# Problems at a Helix-Turn-Helix Interface: A 90-Residue Minibinder and Its Target

The target is an HTH rpiR-type domain-containing protein from Rhodobacterales; domains of this family are typically found in bacterial transcription regulators.

Target sequence: MPPDPRTDAPVSLLRRLHEAYAILPGRERLVADTILNAPAEMAVWSASELAGLAGTSNATVSRLVQRLGYRSFEDARQDARRLRETGSPLFMKGSAPMAASHGEVLRAEAGIIEATLAQLDAEVMQQAARALAEARQVRLLGFRNSRFLADYLTAQLAQLRADVAPLALEGQTLAEGIAGIGQGDVVVLIGLRRRPARFGQLVRLLAERGAKLLLVADKGLREAPAYATWTLTCAVETDLPLDSYVGVMTVLRLLASDTAEALGDAALHHLNEVETLRDTLSELEQAR

Starting minibinder, the first template: GYSVDLIVYNEDGEKLEVNPEDFKFMESESKEEAAMDAIDLALKQNGISGDLIVDLDENGKAKVKVRSDVDPDDIREYYFDITAVEVEDN

Structure prediction before any mutation:
Amino acid sequence: MPPDPRTDAPVSLLRRLHEAYAILPGRERLVADTILNAPAEMAVWSASELAGLAGTSNATVSRLVQRLGYRSFEDARQDARRLRETGSPLFMKGSAPMAASHGEVLRAEAGIIEATLAQLDAEVMQQAARALAEARQVRLLGFRNSRFLADYLTAQLAQLRADVAPLALEGQTLAEGIAGIGQGDVVVLIGLRRRPARFGQLVRLLAERGAKLLLVADKGLREAPAYATWTLTCAVETDLPLDSYVGVMTVLRLLASDTAEALGDAALHHLNEVETLRDTLSELEQAR
Amino acid sequence: GYSVDLIVYNEDGEKLEVNPEDFKFMESESKEEAAMDAIDLALKQNGISGDLIVDLDENGKAKVKVRSDVDPDDIREYYFDITAVEVEDN
Repeated sequence: MPPDPRTDAPVSLLRRLHEAYAILPGRERLVADTILNAPAEMAVWSASELAGLAGTSNATVSRLVQRLGYRSFEDARQDARRLRETGSPLFMKGSAPMAASHGEVLRAEAGIIEATLAQLDAEVMQQAARALAEARQVRLLGFRNSRFLADYLTAQLAQLRADVAPLALEGQTLAEGIAGIGQGDVVVLIGLRRRPARFGQLVRLLAERGAKLLLVADKGLREAPAYATWTLTCAVETDLPLDSYVGVMTVLRLLASDTAEALGDAALHHLNEVETLRDTLSELEQAR
Repeated sequence: GYSVDLIVYNEDGEKLEVNPEDFKFMESESKEEAAMDAIDLALKQNGISGDLIVDLDENGKAKVKVRSDVDPDDIREYYFDITAVEVEDN
């Protein structure tokens, strides 16, 4: 049975650009920057218009799109047009539809998980999980759309070990949380695209306090990884509206599983203690 | 940089004119890049521009398809014979 092209959907133009960006020659990077600065316009630009806007040649445009795996600029433009017609927010122009079938959404989500796992460094995962198990304390922080992801991992790890909490405790400022960080600690930072302006400063500040830093990020993060102990890169971009976080969630679930394995019997003991307390609190409530 | 010597024919076998002074020094990082830059420039000197689909062989011969910027079904073919030689920047 031949593979279904739709279930084996090719990587989108923007994802190909992000994956290739670091290795692009200088003139090809100019074209890439032009596309990344205005992705919606890719669906309507001609090859000559793109070359002109980038300050380079049609040959450079041709080299870029071929390096990205397209046969021609027109093939890349058709990919951009498909994304605009399917309602991708980044490619939408005017009143583009936001709707996608459940089948389209489910296939996109599965693809995000596969892309994330394909680029996951098993040694980094193992080292990070061991560090989470051995840390004096684990503190976690996510911003905007990453807050619930940090809360998810916090909840998972808190079932496995003590001394797991958000970096910014309720009732405190971030500065108070950072002041408690030092050697022997692990801080988990979830920094997906549309990060706060001071995200890189925060990463550097925490590194200077001697903590080990686990950074969970998308491919667009350029400088902060140099200050982190480990970086786990997740796919978040789909050909559909809105970013997907299912890949990130899968990585966080794997981290929790690997941390439990590193803790061994101690994790099982902690789980049992939490469950016993949960039953006790429920039974006391019932007796009223 | 590179100095490029080239000959170009359209699909009817007619030789297109190029200004050889514009090919004496190409700011390119490789022979392949220089050849593609020269193809683009030669076509532009003849008022030809668009989506370039280049098939360049090891002997410097290229078949180039140019897809129109305005009509994607309008594709013209050009045939190049290219020699690129590395030269120093003055």

The structures and verdicts below come from computation; no binding has been measured.

The site is mostly helical. Target residues Arg27, Asn58, Ala59, Thr60, Ser62, Arg63 and Gln66 lie in helices, as do Phe73, Glu74 and Arg77, while Ser46, Ser57, Arg71 and Ser72 lie in loops. The binder meets this surface with helix 2, strand 2, the turn between them, and parts of strand 3 and nearby loops. Each design below is compared with the template, meaning the best design so far.

## The loop at Asp69

Problem: Asp69 sits in a binder loop after strand 3. What does the mutation D69Y do?

Solution: D69Y is predicted to be severely damaging, so the template stays. In the template, Asp69 packs against the target's Ser46 and hydrogen-bonds to Ser48, through both its side chain and its backbone. With Tyr69, the model no longer places the binder with confidence. Tyrosine is bulkier and lacks aspartate's negative charge, and either difference might matter.

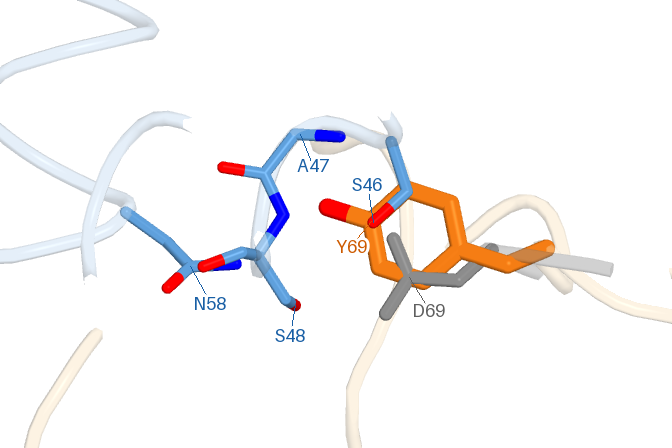
D69Y laid onto the template's pose, with the old side chain gray, the new one orange and the target's Ser46, Ala47, Ser48 and Asn58 blue. Here and below, any dashes link polar atoms that lie close in one sampled model; a bond that most other predictions lack is treated as absent in the text.

Problem: Serine is small and polar. Does D69S suit the same loop position?

Solution: This is also a much poorer predicted binder, and the template is kept. The contacts with Ser46 and Ser48 on the target again give way to an uncertain pose. Since a small polar residue fares as badly as a large aromatic one, bulk alone cannot be the explanation; the missing carboxylate, common to both mutations, probably matters.

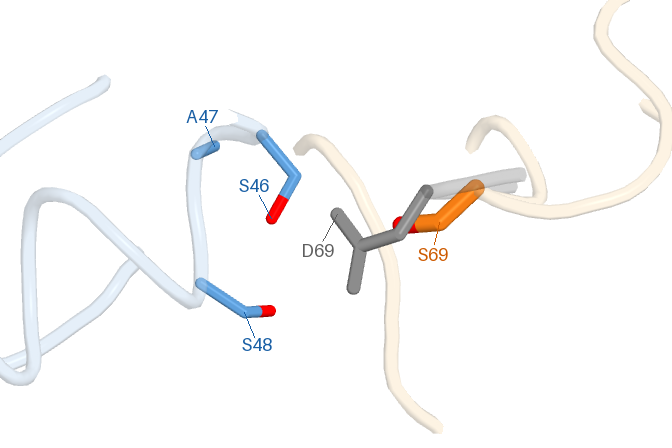
Close-up of D69S, with the target's Ser46, Ala47 and Ser48.

## Strand 2 and the acidic face of helix 2

Problem: Asp51 lies in strand 2. What follows from D51P?

Solution: The modelled interaction gets far weaker, and the mutation is dropped. Asp51 packs on the target's Phe73, and its side chain hydrogen-bonds to the backbone of Phe73 and Glu74. The model finds no dependable placement for Pro51. Proline's side chain cannot form hydrogen bonds, which likely contributes to the loss.

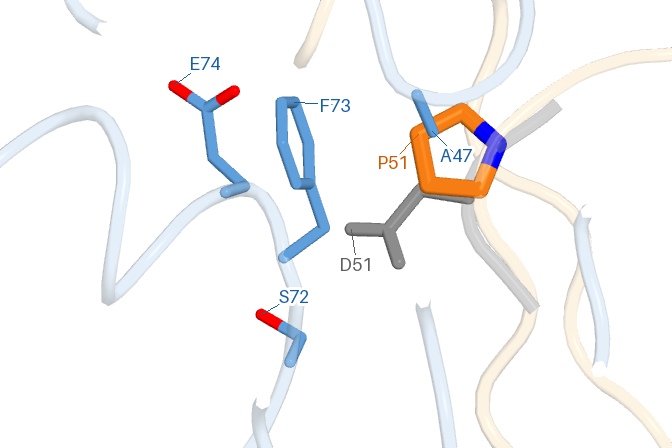
D51P laid onto the template's pose, with the target's Ala47, Ser72, Phe73 and Glu74.

Problem: Glu33 and Asp37 are both in helix 2. What happens when E33F and D37P are made together?

Solution: The pair is predicted to bind much worse, leaving the template unchanged. Both acids form salt bridges with the target's Arg27 and Arg63, and Glu33 also packs on Arg63. Neither replacement has a trustworthy pose. Removing two negative charges that face two arginines is a plausible cause, though proline also tends to disrupt helices, and the two mutations cannot be judged separately.

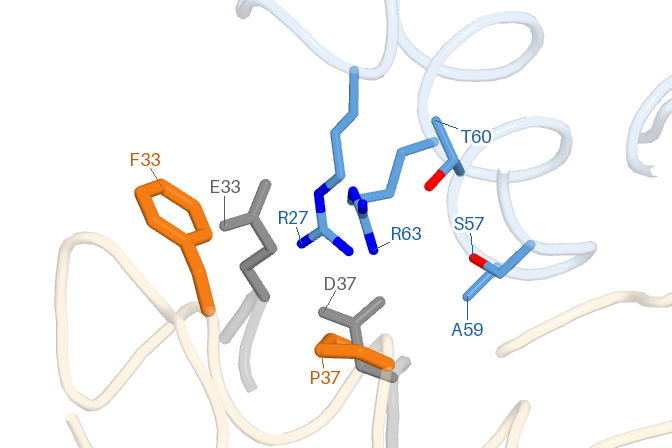
E33F and D37P laid onto the template's pose, with the target's Arg27, Ser57, Ala59, Thr60 and Arg63.

## Strand 3 and the loop before helix 2

Problem: Arg67 is in strand 3. Does R67G, which removes the whole side chain, change the prediction?

Solution: It is predicted to be harmless, with no real change, and the template is retained. Arg67 packs on the target's Glu74; Gly67 makes no lasting contact, but the binder's Pro72 now packs on Glu74 instead. That substitution may be why the loss costs so little.

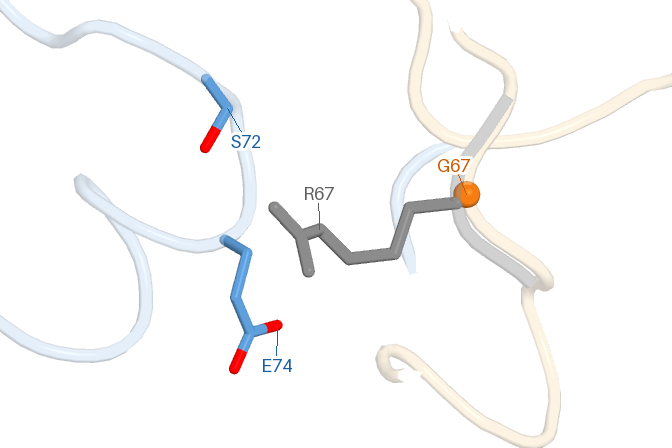
Close-up of R67G, with the target's Ser72 and Glu74.

Problem: Glu29 is in the loop leading into helix 2. How does E29M fare?

Solution: The mutation is predicted to be tolerated, about level with the template, which stays in place. Neither Glu29 nor Met29 holds a steady contact with the target here, which fits the flat result. Elsewhere, the binder's Ser49 loses its hydrogen bond to the target's Asn58, without a visible penalty.

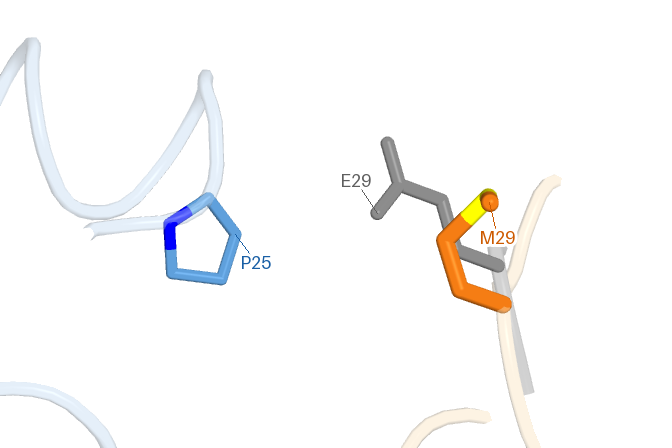
Close-up of E29M, with the target's Pro25.

## The turn, and helix 2 again

Problem: Gly50 belongs to the turn between helix 2 and strand 2. What does G50E do?

Solution: G50E makes a far poorer predicted binder and is not carried forward. The backbone of Gly50 hydrogen-bonds to the target's Asn58, and with Glu50 the model loses its confident pose. Glutamate brings both size and charge to a position that had no side chain, so crowding is a reasonable suspicion.

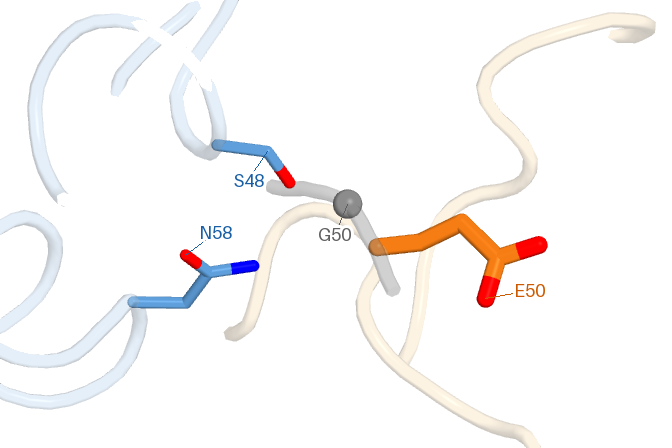
Close-up of G50E, with the target's Ser48 and Asn58.

Problem: E33K in helix 2 is combined with S49K in the turn. What is the effect of these two lysines?

Solution: Together they are predicted to be highly damaging, and the template survives. Glu33 pairs with the target's Arg27 and Arg63, while Ser49 hydrogen-bonds to Ser48 and Asn58. Both lysines lack a reliable pose. A positive charge at position 33 would be expected to repel the arginines, but the share due to S49K is unknown.

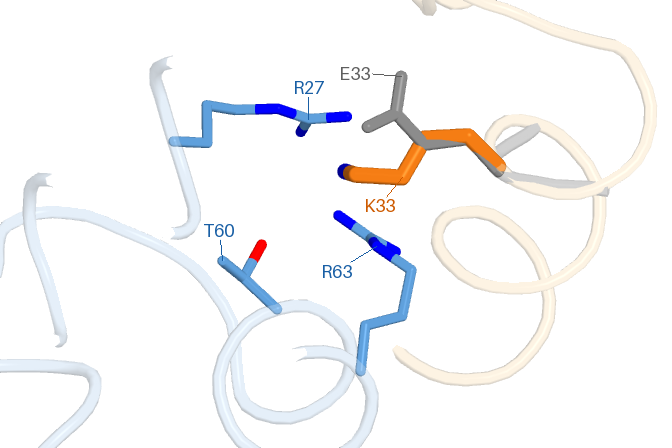
E33K laid onto the template's pose, with the target's Arg27, Thr60 and Arg63.

Problem: D37E keeps the negative charge in helix 2 and lengthens the side chain. Does the extra length matter?

Solution: Yes: this design is predicted to bind better, and it becomes the new template. Asp37 forms salt bridges with the target's Arg27 and Arg63. Glu37 keeps the one to Arg27, gives up the one to Arg63, and adds hydrogen bonds to Ser57 and Thr60. The longer acid probably helps by reaching these polar neighbors.

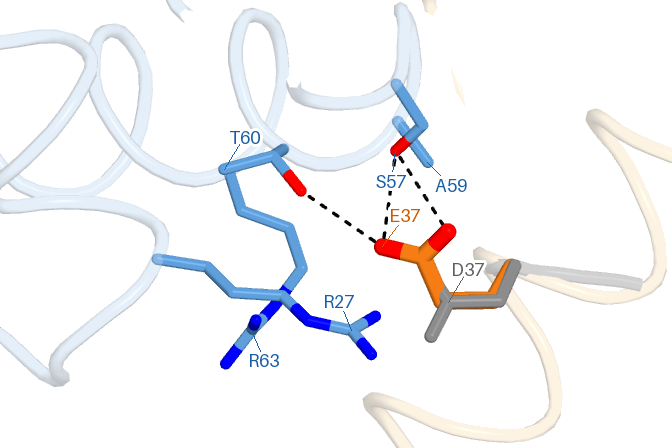
Close-up of D37E, with the target's Arg27, Ser57, Ala59, Thr60 and Arg63.

## Strand 3: positions 65 and 67

Problem: Lys65 is in strand 3. Does K65L, which swaps charge for a greasy side chain, alter the prediction?

Solution: K65L leaves the modelled interaction essentially unchanged, and the template stays. Neither Lys65 nor Leu65 makes a steady contact with the target, so this position seems to lie outside the working interface.

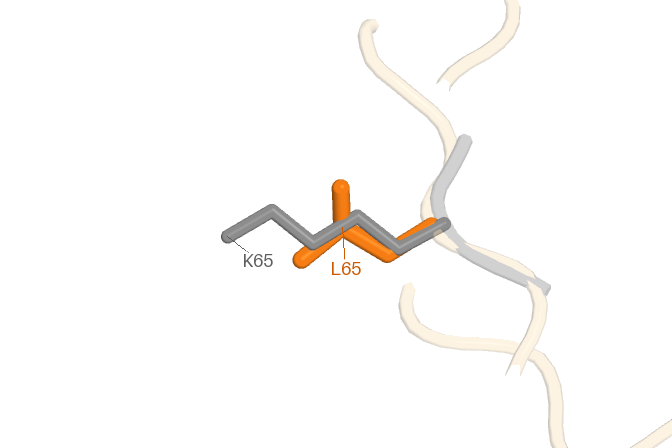
Close-up of K65L, where no target residue is close enough to be drawn.

Problem: Glycine has been tried at position 67. What about the aromatic mutation R67F?

Solution: R67F is predicted to be strongly harmful, and the template holds. The packing of Arg67 on the target's Glu74 is replaced by an unsettled pose. Losing arginine's charge cannot be the whole story, because R67G loses it too and is tolerated. The trouble more likely comes from the bulky, nonpolar ring itself.

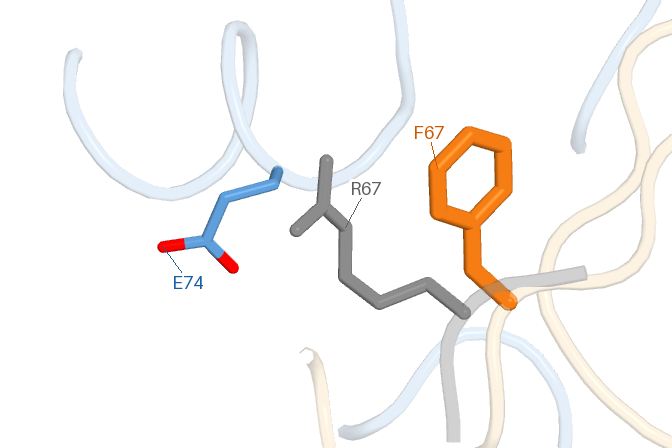
Close-up of R67F, with the target's Glu74.

## Helix 2: from Met36 to Lys44

Problem: Asp40 and Lys44 lie along helix 2. What do D40S and K44W do together?

Solution: The modelled interaction becomes much weaker, so both mutations are set aside. The side chain of Asp40 hydrogen-bonds to the backbone of the target's Asn58 and Ala59 and packs on both residues; Lys44 hydrogen-bonds to Asn58. With both replaced, the model has no firm pose. Lost polar contacts around Asn58 may explain this, but the blame cannot be divided.

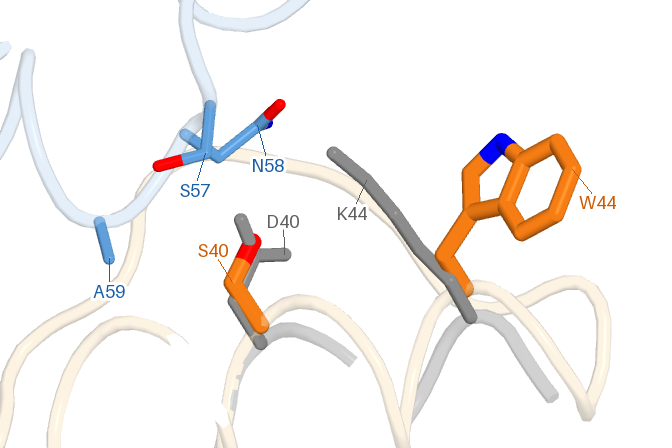
Close-up of D40S and K44W, with the target's Ser57, Asn58 and Ala59.

Problem: Met36 is also in helix 2. What does the larger, aromatic side chain of M36W bring?

Solution: M36W is predicted to be advantageous, and the template now carries it alongside D37E. Met36 packs only on the target's Arg63, whereas Trp36 covers Ala59, Ser62, Arg63 and Gln66. Glu29 also gains a side-chain hydrogen bond to the backbone of Gly26. In exchange, Glu33 loses its salt bridge with Arg63, and Asp40 packs on Ser57 rather than Asn58. The broader surface of tryptophan is the likeliest source of the gain.

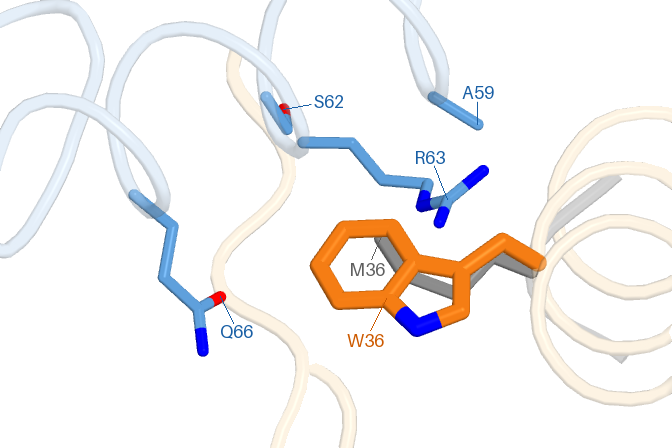
Close-up of M36W, with the target's Ala59, Ser62, Arg63 and Gln66.

## Strand 2, helix 2 and the flanking loops

Problem: E27G in a loop is paired with I53F in strand 2. How does the pair perform?

Solution: The pair is a far worse predicted binder, and the template remains. Position 27 keeps its backbone hydrogen bond to the target's Arg27. Phe53 packs on Gln66 and Arg71, where Ile53 packs on Ser72, and the backbone of Val54 gains a hydrogen bond to Gln66. Meanwhile Asp40 loses its hydrogen bonds to the backbone of Asn58 and Ala59, a likely part of the cost. Neither mutation can be blamed alone.

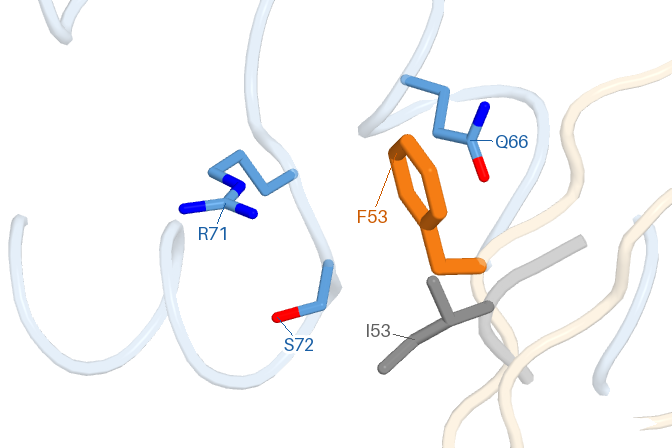
Close-up of I53F, with the target's Gln66, Arg71 and Ser72.

Problem: D40L in helix 2 is joined by D69Y in the loop. What is the combined effect?

Solution: The combination is predicted to be severely harmful and is discarded. Leu40 still packs on the target's Asn58 and Ala59 but loses the hydrogen bonds to their backbone, and Tyr69 has no lasting contact in place of Asp69's with Ser46 and Ser48. Lys44 also loses its hydrogen bond to Asn58. D69Y alone causes a similarly large drop in the starting design, so the share of D40L stays unclear.

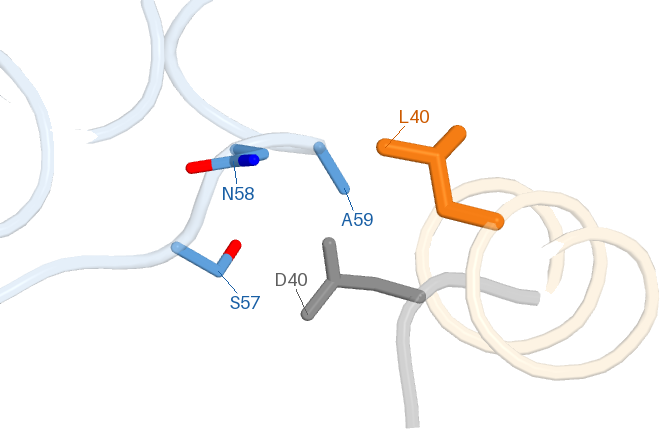
Close-up of D40L, with the target's Ser57, Asn58 and Ala59.

Problem: Position 37 now holds glutamate. Can the aromatic mutation E37Y replace it?

Solution: It is predicted to bind worse, and Glu37 stays in the template. Glu37 hydrogen-bonds to the target's Ser57 and Thr60; Tyr37 packs on Arg27 and Ala59 instead. The change also removes Glu33's salt bridge with Arg27 and Glu29's hydrogen bond to the backbone of Gly26. Losing a negative charge beside Arg27 probably outweighs the added packing.

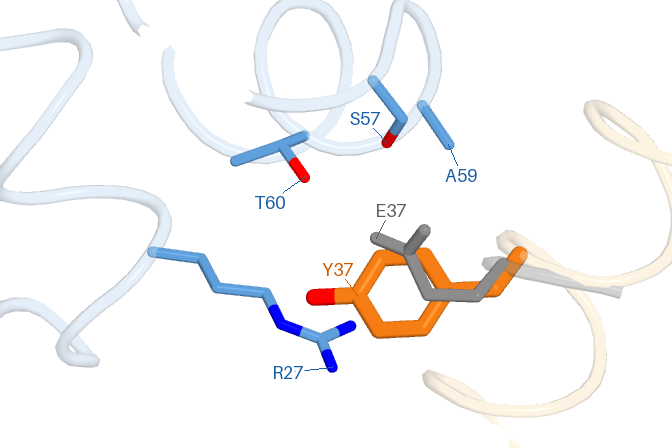
Close-up of E37Y, with the target's Arg27, Ser57, Ala59 and Thr60.

Problem: V54I in strand 2 and P72L in a loop come together. What do these nonpolar changes do?

Solution: The modelled interaction gets stronger, and both mutations enter the template. Val54 only grazes the target's Gln66; Ile54 lightly touches Ala59 as well. Leu72 makes slight contact with Glu74 and Arg77, where Pro72 has no steady contact. A little extra nonpolar surface may help, but the contacts are faint and the gain cannot be assigned to either mutation.

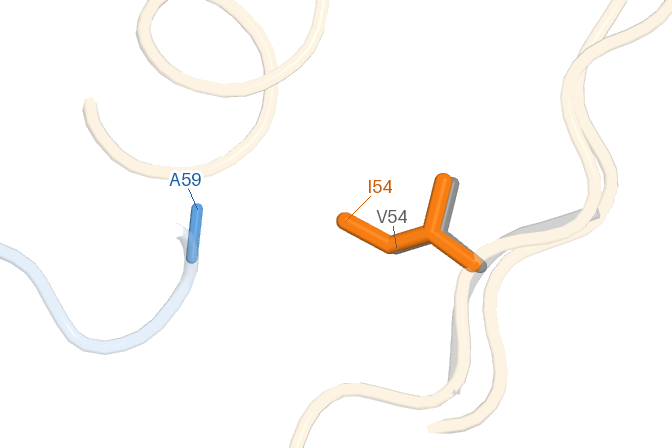
Close-up of V54I, with the target's Ala59.

## The complete interface

The best design carries M36W, D37E, V54I and P72L, and is predicted to bind far better than the starting one.

Final minibinder: GYSVDLIVYNEDGEKLEVNPEDFKFMESESKEEAAWEAIDLALKQNGISGDLIIDLDENGKAKVKVRSDVDLDDIREYYFDITAVEVEDN

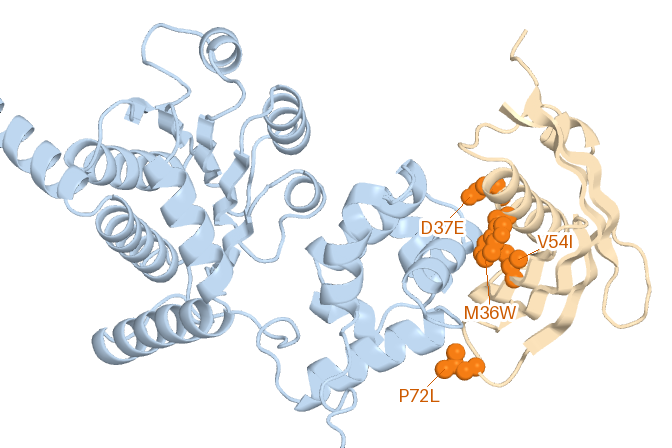
The whole final complex, target pale blue and binder pale orange, with the side chains that differ from the start shown as orange spheres.

## What this target wants from a binder

The predictions favor an acidic helix 2 facing the target's Arg27 and Arg63. Position 37 is the clearest case: glutamate is preferred to aspartate and to tyrosine. Glu33 looks worth keeping as an acid, although both of its replacements were tested alongside other mutations. Next to them, position 36 favors a broad aromatic side chain that can spread over Ala59, Ser62, Arg63 and Gln66.

Around the target's Asn58 and Ala59, the predictions favor polar contacts: Asp40 from the helix, with Lys44 and Ser49 in support. The evidence there is softer, since every mutation at these three positions came with another. Gly50 is best left without a side chain, as far as the one replacement tried can show.

At the edges, Asp51 and Asp69 appear to need side chains that can hydrogen-bond, and at position 69 even serine is not enough. Position 67 accepts glycine but not phenylalanine, and position 65 seems free to vary. Slightly larger nonpolar residues at 54 and 72 are favored as a pair only.

What to avoid, on these predictions, is giving up the acids that face the arginines, putting proline at position 51, adding bulk at Gly50, or placing an aromatic ring at 67 or 69.